Edits to a nanobody against a VOC family protein

The target is a vicinal oxygen chelate (VOC) family protein from Acidobacteriota, or possibly one domain of it. The site is a largely hydrophobic set of strands with adjoining loops. All structures and binding outcomes described here are computed rather than measured.

Target: MAKLPFVHLELTTPDLAAAKAFYGELCGWTYQDHQMPVGVYSIFQTDSGPGGGMFTMPGAPTQWTPYVGVENLKESTDKAVSLGAKLLHGDTVEGMGAFSILLDPTGAMFALWEPKTA

Starting nanobody: EVQLVESGGGLVQAGDSLRLSCTASGRIPSDDNMAWFRQAPGKEREFVSVINLGDGNTDYADSVRGRFSISADSAKNTVYLQMNSLKPEDTAVYYCAVYNLSGGATFAYLLKNIHWGQGTQVTVSS

Predicted starting complex, target first:
């Protein structure tokens, strides 16, 4: 059985500028900002691990959400549910891939990500 | 699909008050967030205020805190934005939005699951 990787780490934060400043100083991260209808999405890369994103959404909890890379989203999502996870939402991102957002059996939020096949 | 209709915009003088309304068609889940955003000419859309319909919690952008007040009438599927002590800097198109976090609080989910109204113009003359 393959040991699946983290592929994206996403911060939801009430104060994007403060978060960017903090992690920039602590971790050396720099950001490529993308303006979206809901606000700015700030993307960062790391030298040897997964990169991530940060954004603000009013009313959202302050948290990191890990994305685990999978080869087949439906199979992995079905397996997660059979193991006691709760599926919150699944969908596609045109041009990028497909995802599922879940709570593990202990209540922690995480996501499964299947990248687009070329 | 939910449709949102904003109303109550107009031309006012600095220091005046104005009340915006946003009425949703169809059923709004009881734990949804209803929010106001605004976009001034030549600027990006920015958050103004939000209310959670489930617990009644509210939040405000710093630029409007203490001057604006958001409230909801769930029986009418309507959210209100009371805008007091208006300034020329408040001039913008005000958009209503509805979204929930039951499908998670990830960016990809929110991009596909936020619904916007068409906007109402507020103009504050000095």
């Amino acid at each position: 059985m393959a040991k699946l990787p983290f592929v994206h780490l996403e911060l939801t934060t009430p104060d994007l500028a403060a978060a960017k400043a903090f992690y920039g100083e602590l971790c050396g991260w720099t950001y490529q900002d993308h303006q979206m209808p809901v606000g700015v999405y700030s993307i960062f890369q790391t030298d040897s691990g997964p990169g991530g994103g940060m954004f603000t959404m009013p009313g959202a909890p302050t948290q990191w959400t890990p994305y685990v890379g999978v080869e087949n989203l439906k199979e992995s999502t079905d397996k997660a549910v059979s193991l006691g996870a709760k599926l919150l939402h699944g969908d596609t991102v045109e041009g990028m891939g497909a995802f599922s957002i879940l709570l593990d059996p202990t209540g922690a939020m995480f996501a499964l990500w299947e990248p687009k096949t070329a | 699909e939910v449709q949102l209709v904003e109303s109550g915009g107009g031309l006012v003088q600095a220091g005046d008050s104005l009340r915006l309304s946003c009425t949703a068609s169809g059923r709004i889940p009881s734990d949804d967030n209803m929010a106001w955003f605004r976009q001034a000419p030549g600027k990006e859309r920015e958050f103004v205020s939000v209310i959670n319909l489930g617990d009644g919690n509210t939040d405000y952008a710093d630029s409007v805190r203490g001057r604006f007040s958001i409230s909801a009438d769930s029986a009418k599927n309507t959210v209100y934005l009371q805008m007091n002590s208006l300034k020329p800097e408040d001039t913008a198109v005000y958009y209503c939005a509805v979204y929930n976090l039951s499908g998670g609080a990830t960016f990809a989910y929110l991009l596909k699951n936020i619904h916007w109204g068409q906007g109402t113009q507020v103009t504050v003359s000095s």

Numbering is sequential along each chain, not by an antibody scheme. The binder meets the site mainly through CDR3, where all edits lie unless noted. Each mutant is built on and compared with the current lead, initially the starting nanobody.

1. The edits are Y to N at position 109, which packs on target H89, and K to N at position 112, which forms a salt bridge with target D91. The mutant is predicted to grip less firmly than the current lead. N109 hydrogen-bonds to H89, and N112 keeps a hydrogen bond to the target's T92 backbone, but the salt bridge disappears, a plausible cause.

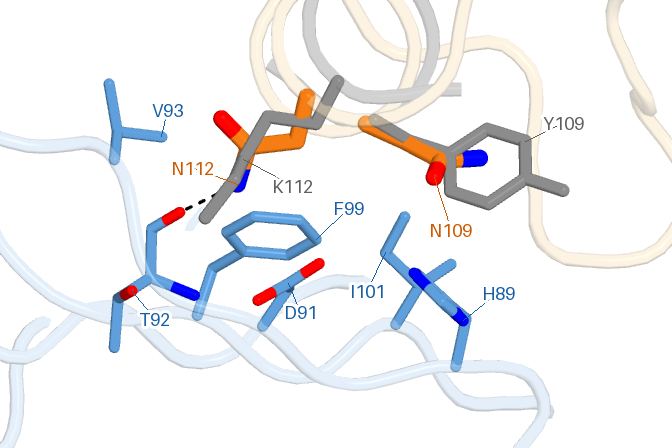
Edits Y109N and K112N near target H89, D91 and T92, with old side chains gray, new ones orange and target residues blue. The close-ups each come from a single predicted structure, whose polar contacts are dashed; the discussion ignores those that don't recur across predictions.

2. The edits are Y to E at position 99, which packs on target M57 and hydrogen-bonds to the P58 backbone, and S to Y at position 102, which grazes target L88. Much worse binding is likely. No reliable pose emerges, so neither lost aromatic packing nor added bulk can be singled out.

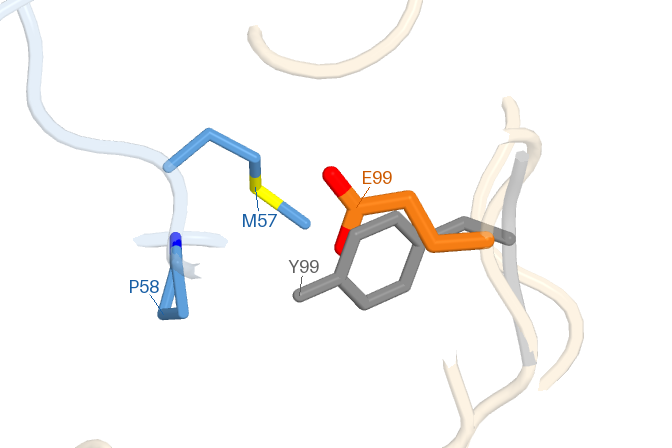
Edit Y99E, overlaid on the earlier pose, beside target M57 and P58.

3. The edit is A to P at position 108, which packs on target F99. It is predicted to help binding, and the mutant becomes the current lead. Proline touches target Y67 as well as F99; its ring probably suits these aromatics and may stiffen the loop.

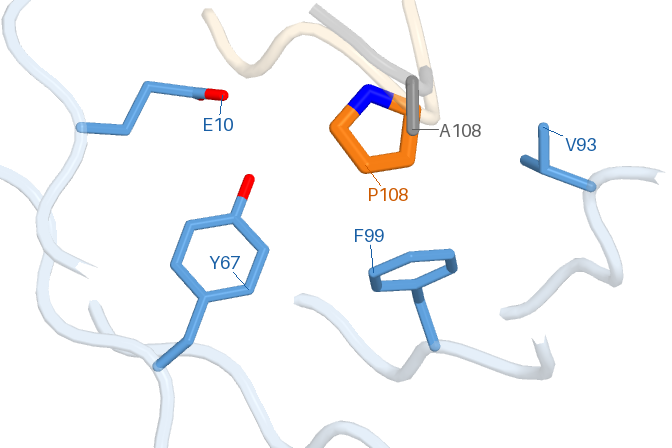
Edit A108P beside target Y67 and F99.

4. The edits are G to D at position 103, in faint contact with target L88, H89 and I101, and I to E at position 114, which packs on target V38. Predicted binding is greatly reduced. The pose cannot be placed with confidence, though either carboxylate might be costly beside nonpolar side chains.

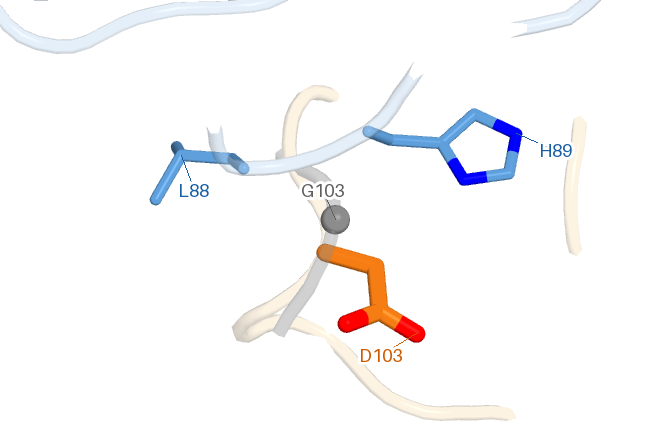
Edit G103D, overlaid on the earlier pose, beside target L88 and H89.

5. The edit is Y to K at position 109, again the residue against target H89. Computed binding is steady, and the current lead stays. Lysine packs on target H89, F99 and I101, suggesting that an aromatic ring is dispensable here.

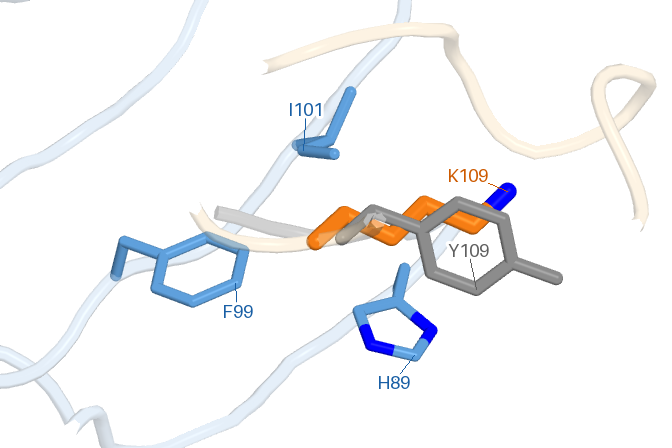
Edit Y109K beside target H89, F99 and I101.

6. The edits are L to D at position 101, which packs on target A60, and G to L at position 104, which brushes target L88, I101 and M109. Predicted affinity decreases sharply. L104 packs on L88, but D101 scarcely reaches the target's G59–P61 loop. Lost nonpolar packing or lost glycine flexibility could be responsible.

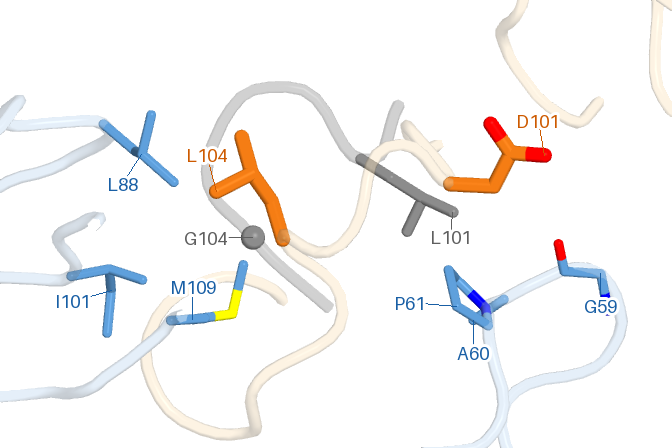
Edits L101D and G104L near target G59, A60, P61 and L88.

7. The edits are G to R at position 103, lightly touching target L88, H89 and I101, and Y to S at position 109, resting on H89. The modelled grip is about as firm as before, so the current lead stands. Both new residues pack on and hydrogen-bond to H89, which apparently accepts polar partners.

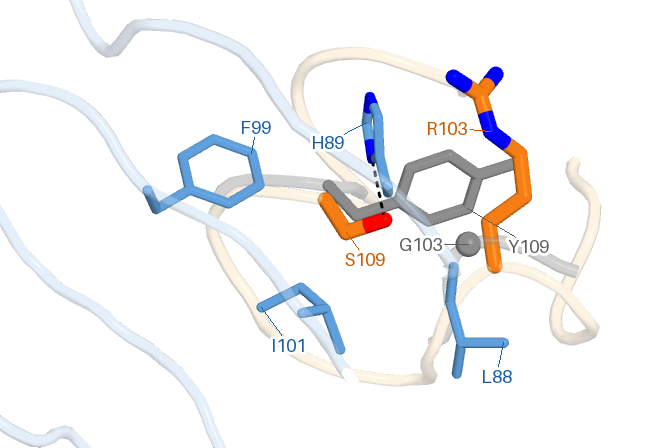
Edits G103R and Y109S near target L88 and H89.

8. The edits are N to Y at position 33, a CDR1 residue without steady target contact, and I to V at position 114, which packs on target V38. Better binding is likely, and both edits enter the current lead. Y33 packs on target G59 and hydrogen-bonds to its backbone, while V114 still meets V38. The new tyrosine contact is the likelier contributor, although neither edit is tested alone.

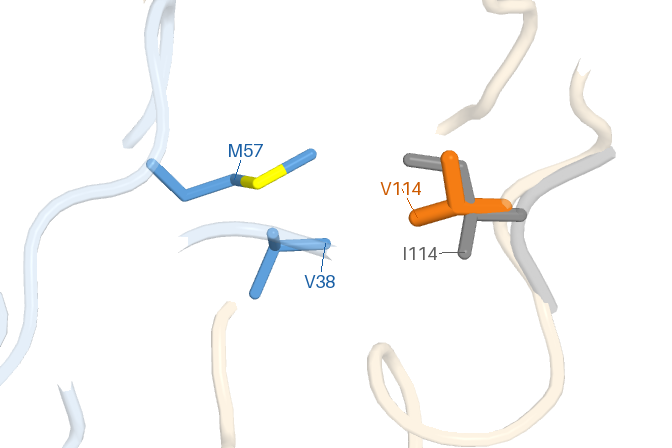
Edit I114V beside target V38 and M57.

9. The edits are F to L at position 107, which packs on target M36, Y41 and F55, and V back to I at position 114, against target V38. The pair is predicted to be roughly neutral and is not retained. L107 loses F55 but keeps the other packing and a backbone hydrogen bond to target E10, so leucine seems sufficient. I114 loses V38.

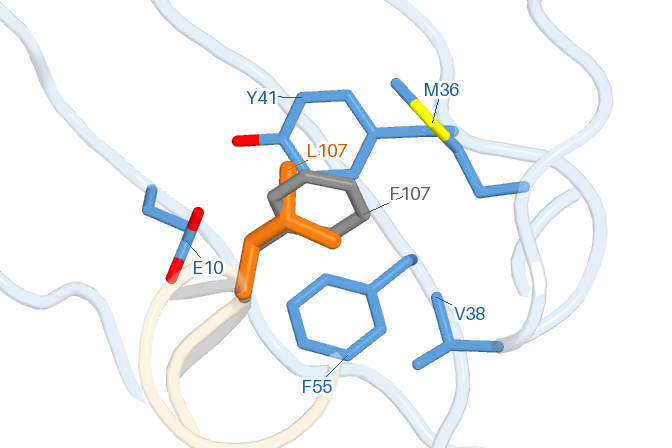
Edit F107L among target E10, M36, Y41 and F55.

10. The edit is S to F at position 102, which only grazes target L88. Modelled binding is strongly reduced. The ring packs on target L88, H89, I101 and M109, but the pose shifts: binder A105 loses its backbone hydrogen bond to target T12, and binder E44 leaves target Q35. The bulk apparently fits only by displacing the nanobody.

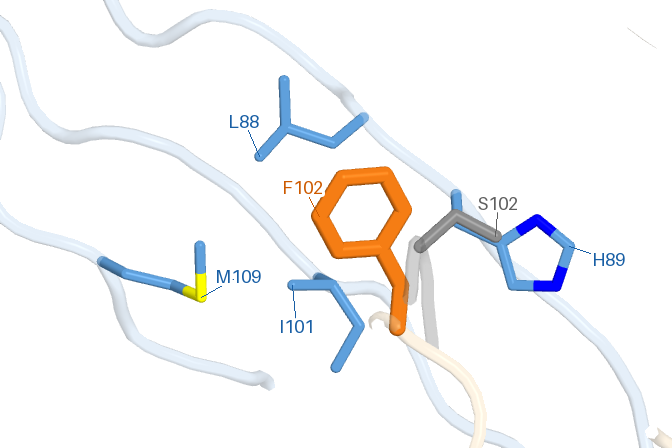
Edit S102F near target L88, H89, I101 and M109, with the old binder overlaid on the new pose.

11. The edits are L to V at position 101, against target A60, and T to S at position 106, against target I101. Computed binding is lower. V101 packs on target G59 and A60, and S106 adds a hydrogen bond to target Y67. These gains do not explain the decline, but binder A105 again loses its bond to target T12, which may matter more.

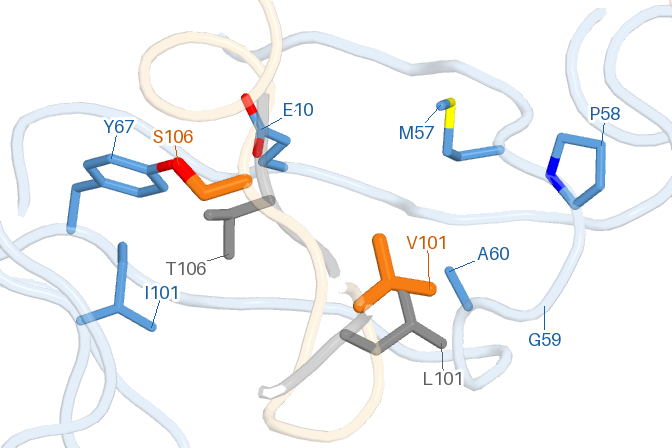
Edits L101V and T106S near target G59, A60, Y67 and I101.

12. The edits are A to G at position 105, which bonds to target T12 and packs on A60, and L to M at position 111, which brushes target V93. Predicted affinity decreases. M111 gains packing on target M36, but G105 loses both of alanine's contacts, perhaps because glycine loosens the loop.

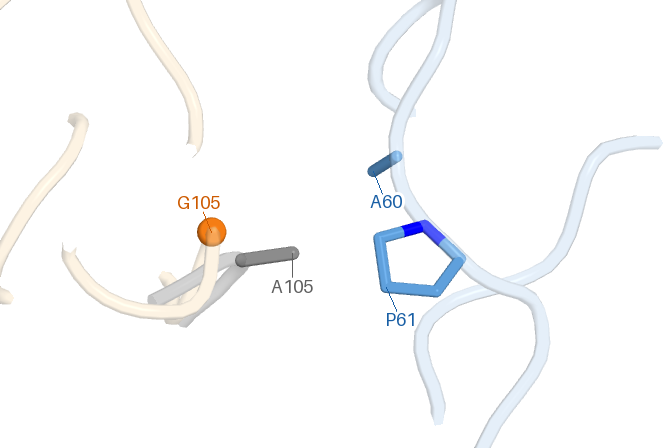
Edit A105G beside target A60 and P61.

13. The edits are Y to R at position 99, against target M57 and P58, and G to V at position 103, lightly touching target L88, H89 and I101. The mutant is predicted to grip far less firmly and has no dependable pose. Since position 103 accommodates arginine in mutant 7, suspicion falls on losing the tyrosine, although valine's branching could also interfere.

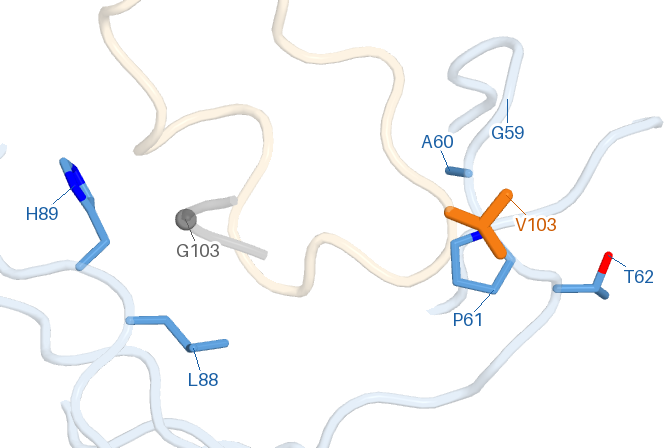
Edit G103V, overlaid on the earlier pose, near target L88 and H89.

14. The edits are Y to M at position 33, in CDR1 and bonded to the target's G59 backbone, and T to R at position 106, against target I101. Much worse binding is expected. M33 keeps the G59 packing without the hydrogen bond. R106 forms a salt bridge with target E10, but binder A105 loses target T12 and A60, suggesting that arginine unsettles the loop.

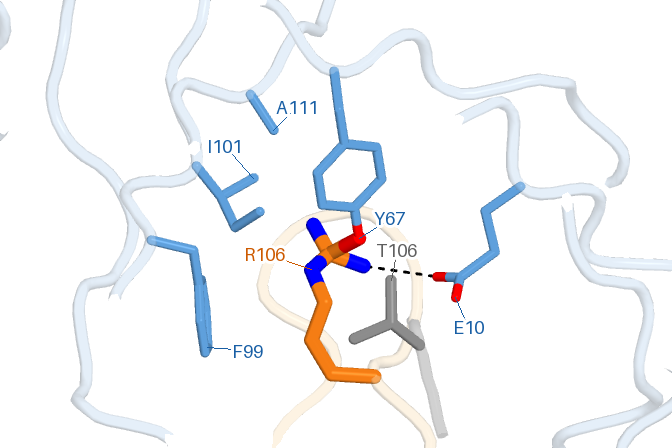
Edit T106R near target E10, Y67 and I101, with the old binder overlaid on the new pose.

15. The edits are Y to L at position 33, the CDR1 partner of target G59, and K to Y at position 112, which bonds to target D91 and T92. Together they are predicted to hurt binding severely. L33 packs on G59 and Y112 on target V93, but the hydrogen bonds and salt bridge vanish. Packing seemingly cannot replace them.

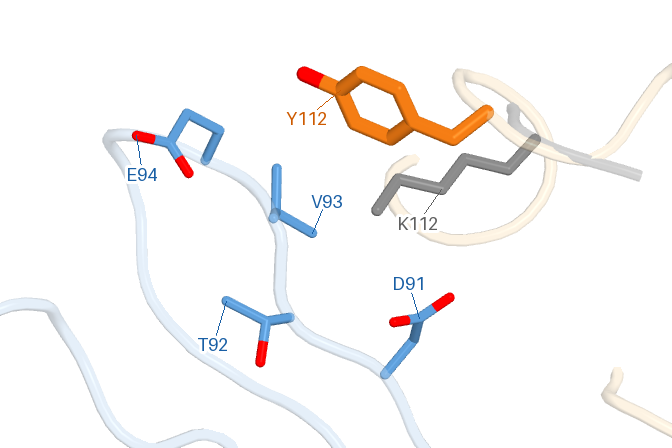
Edit K112Y beside target D91, T92 and V93.

16. The edits are L to F at position 101, against target A60, and F to L at position 107, against target M36, Y41 and F55. Predicted binding is enhanced, and the mutant becomes the current lead. F101 spreads across target M57, G59, A60 and P61, while L107 retains Y41 and the backbone bond to E10. Given mutant 9, the broader packing of F101 is the likelier cause, though it is never tested alone.

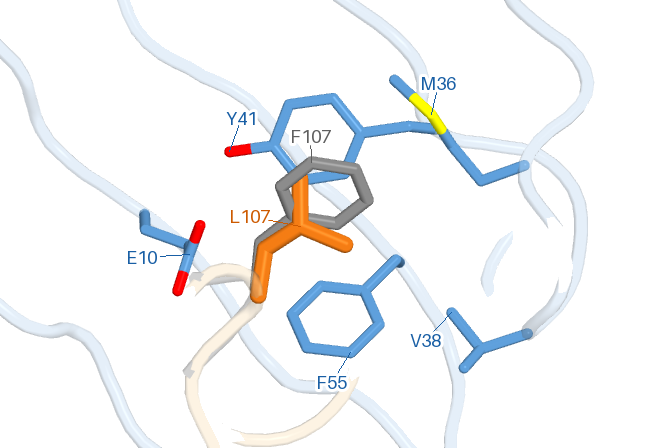
Edit F107L among target E10, M36, Y41 and F55.

Mutant 16 is the best design overall, carrying Y33, F101, L107, P108 and V114. Its interface is modelled with confidence, and it is predicted to bind far better than the starting nanobody.

Final sequence: EVQLVESGGGLVQAGDSLRLSCTASGRIPSDDYMAWFRQAPGKEREFVSVINLGDGNTDYADSVRGRFSISADSAKNTVYLQMNSLKPEDTAVYYCAVYNFSGGATLPYLLKNVHWGQGTQVTVSS

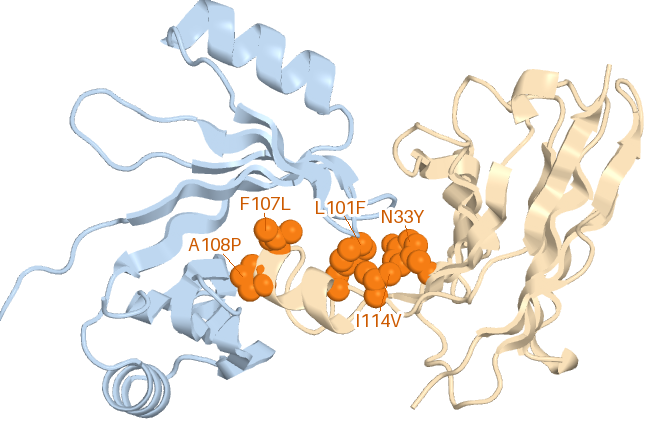
The final complex, with the target pale blue, the binder pale orange and side chains differing from the start as orange spheres.

The predictions favor a binder that covers the target's M57–P61 loop with aromatics: Y33 and Y99 hydrogen-bonding to its backbone, F101 lying across it, and framework F37 and F47 against target P58. Along the strands, they favor small residues at binder positions 105 and 106, leucine or phenylalanine at 107 and proline at 108, with backbone bonds to target T12 and E10 preserved. Binder L110 packs on target F55 and M57, and K112 supplies a positive charge for target D91, while position 109 tolerates varied side chains.

The predictions disfavor bulk at binder position 102. Less certainly, because the edits come in pairs, they also disfavor charge at 99, acids at 101, 103 or 114, leucine at 104, glycine at 105, arginine at 106, and the loss of Y33 or K112.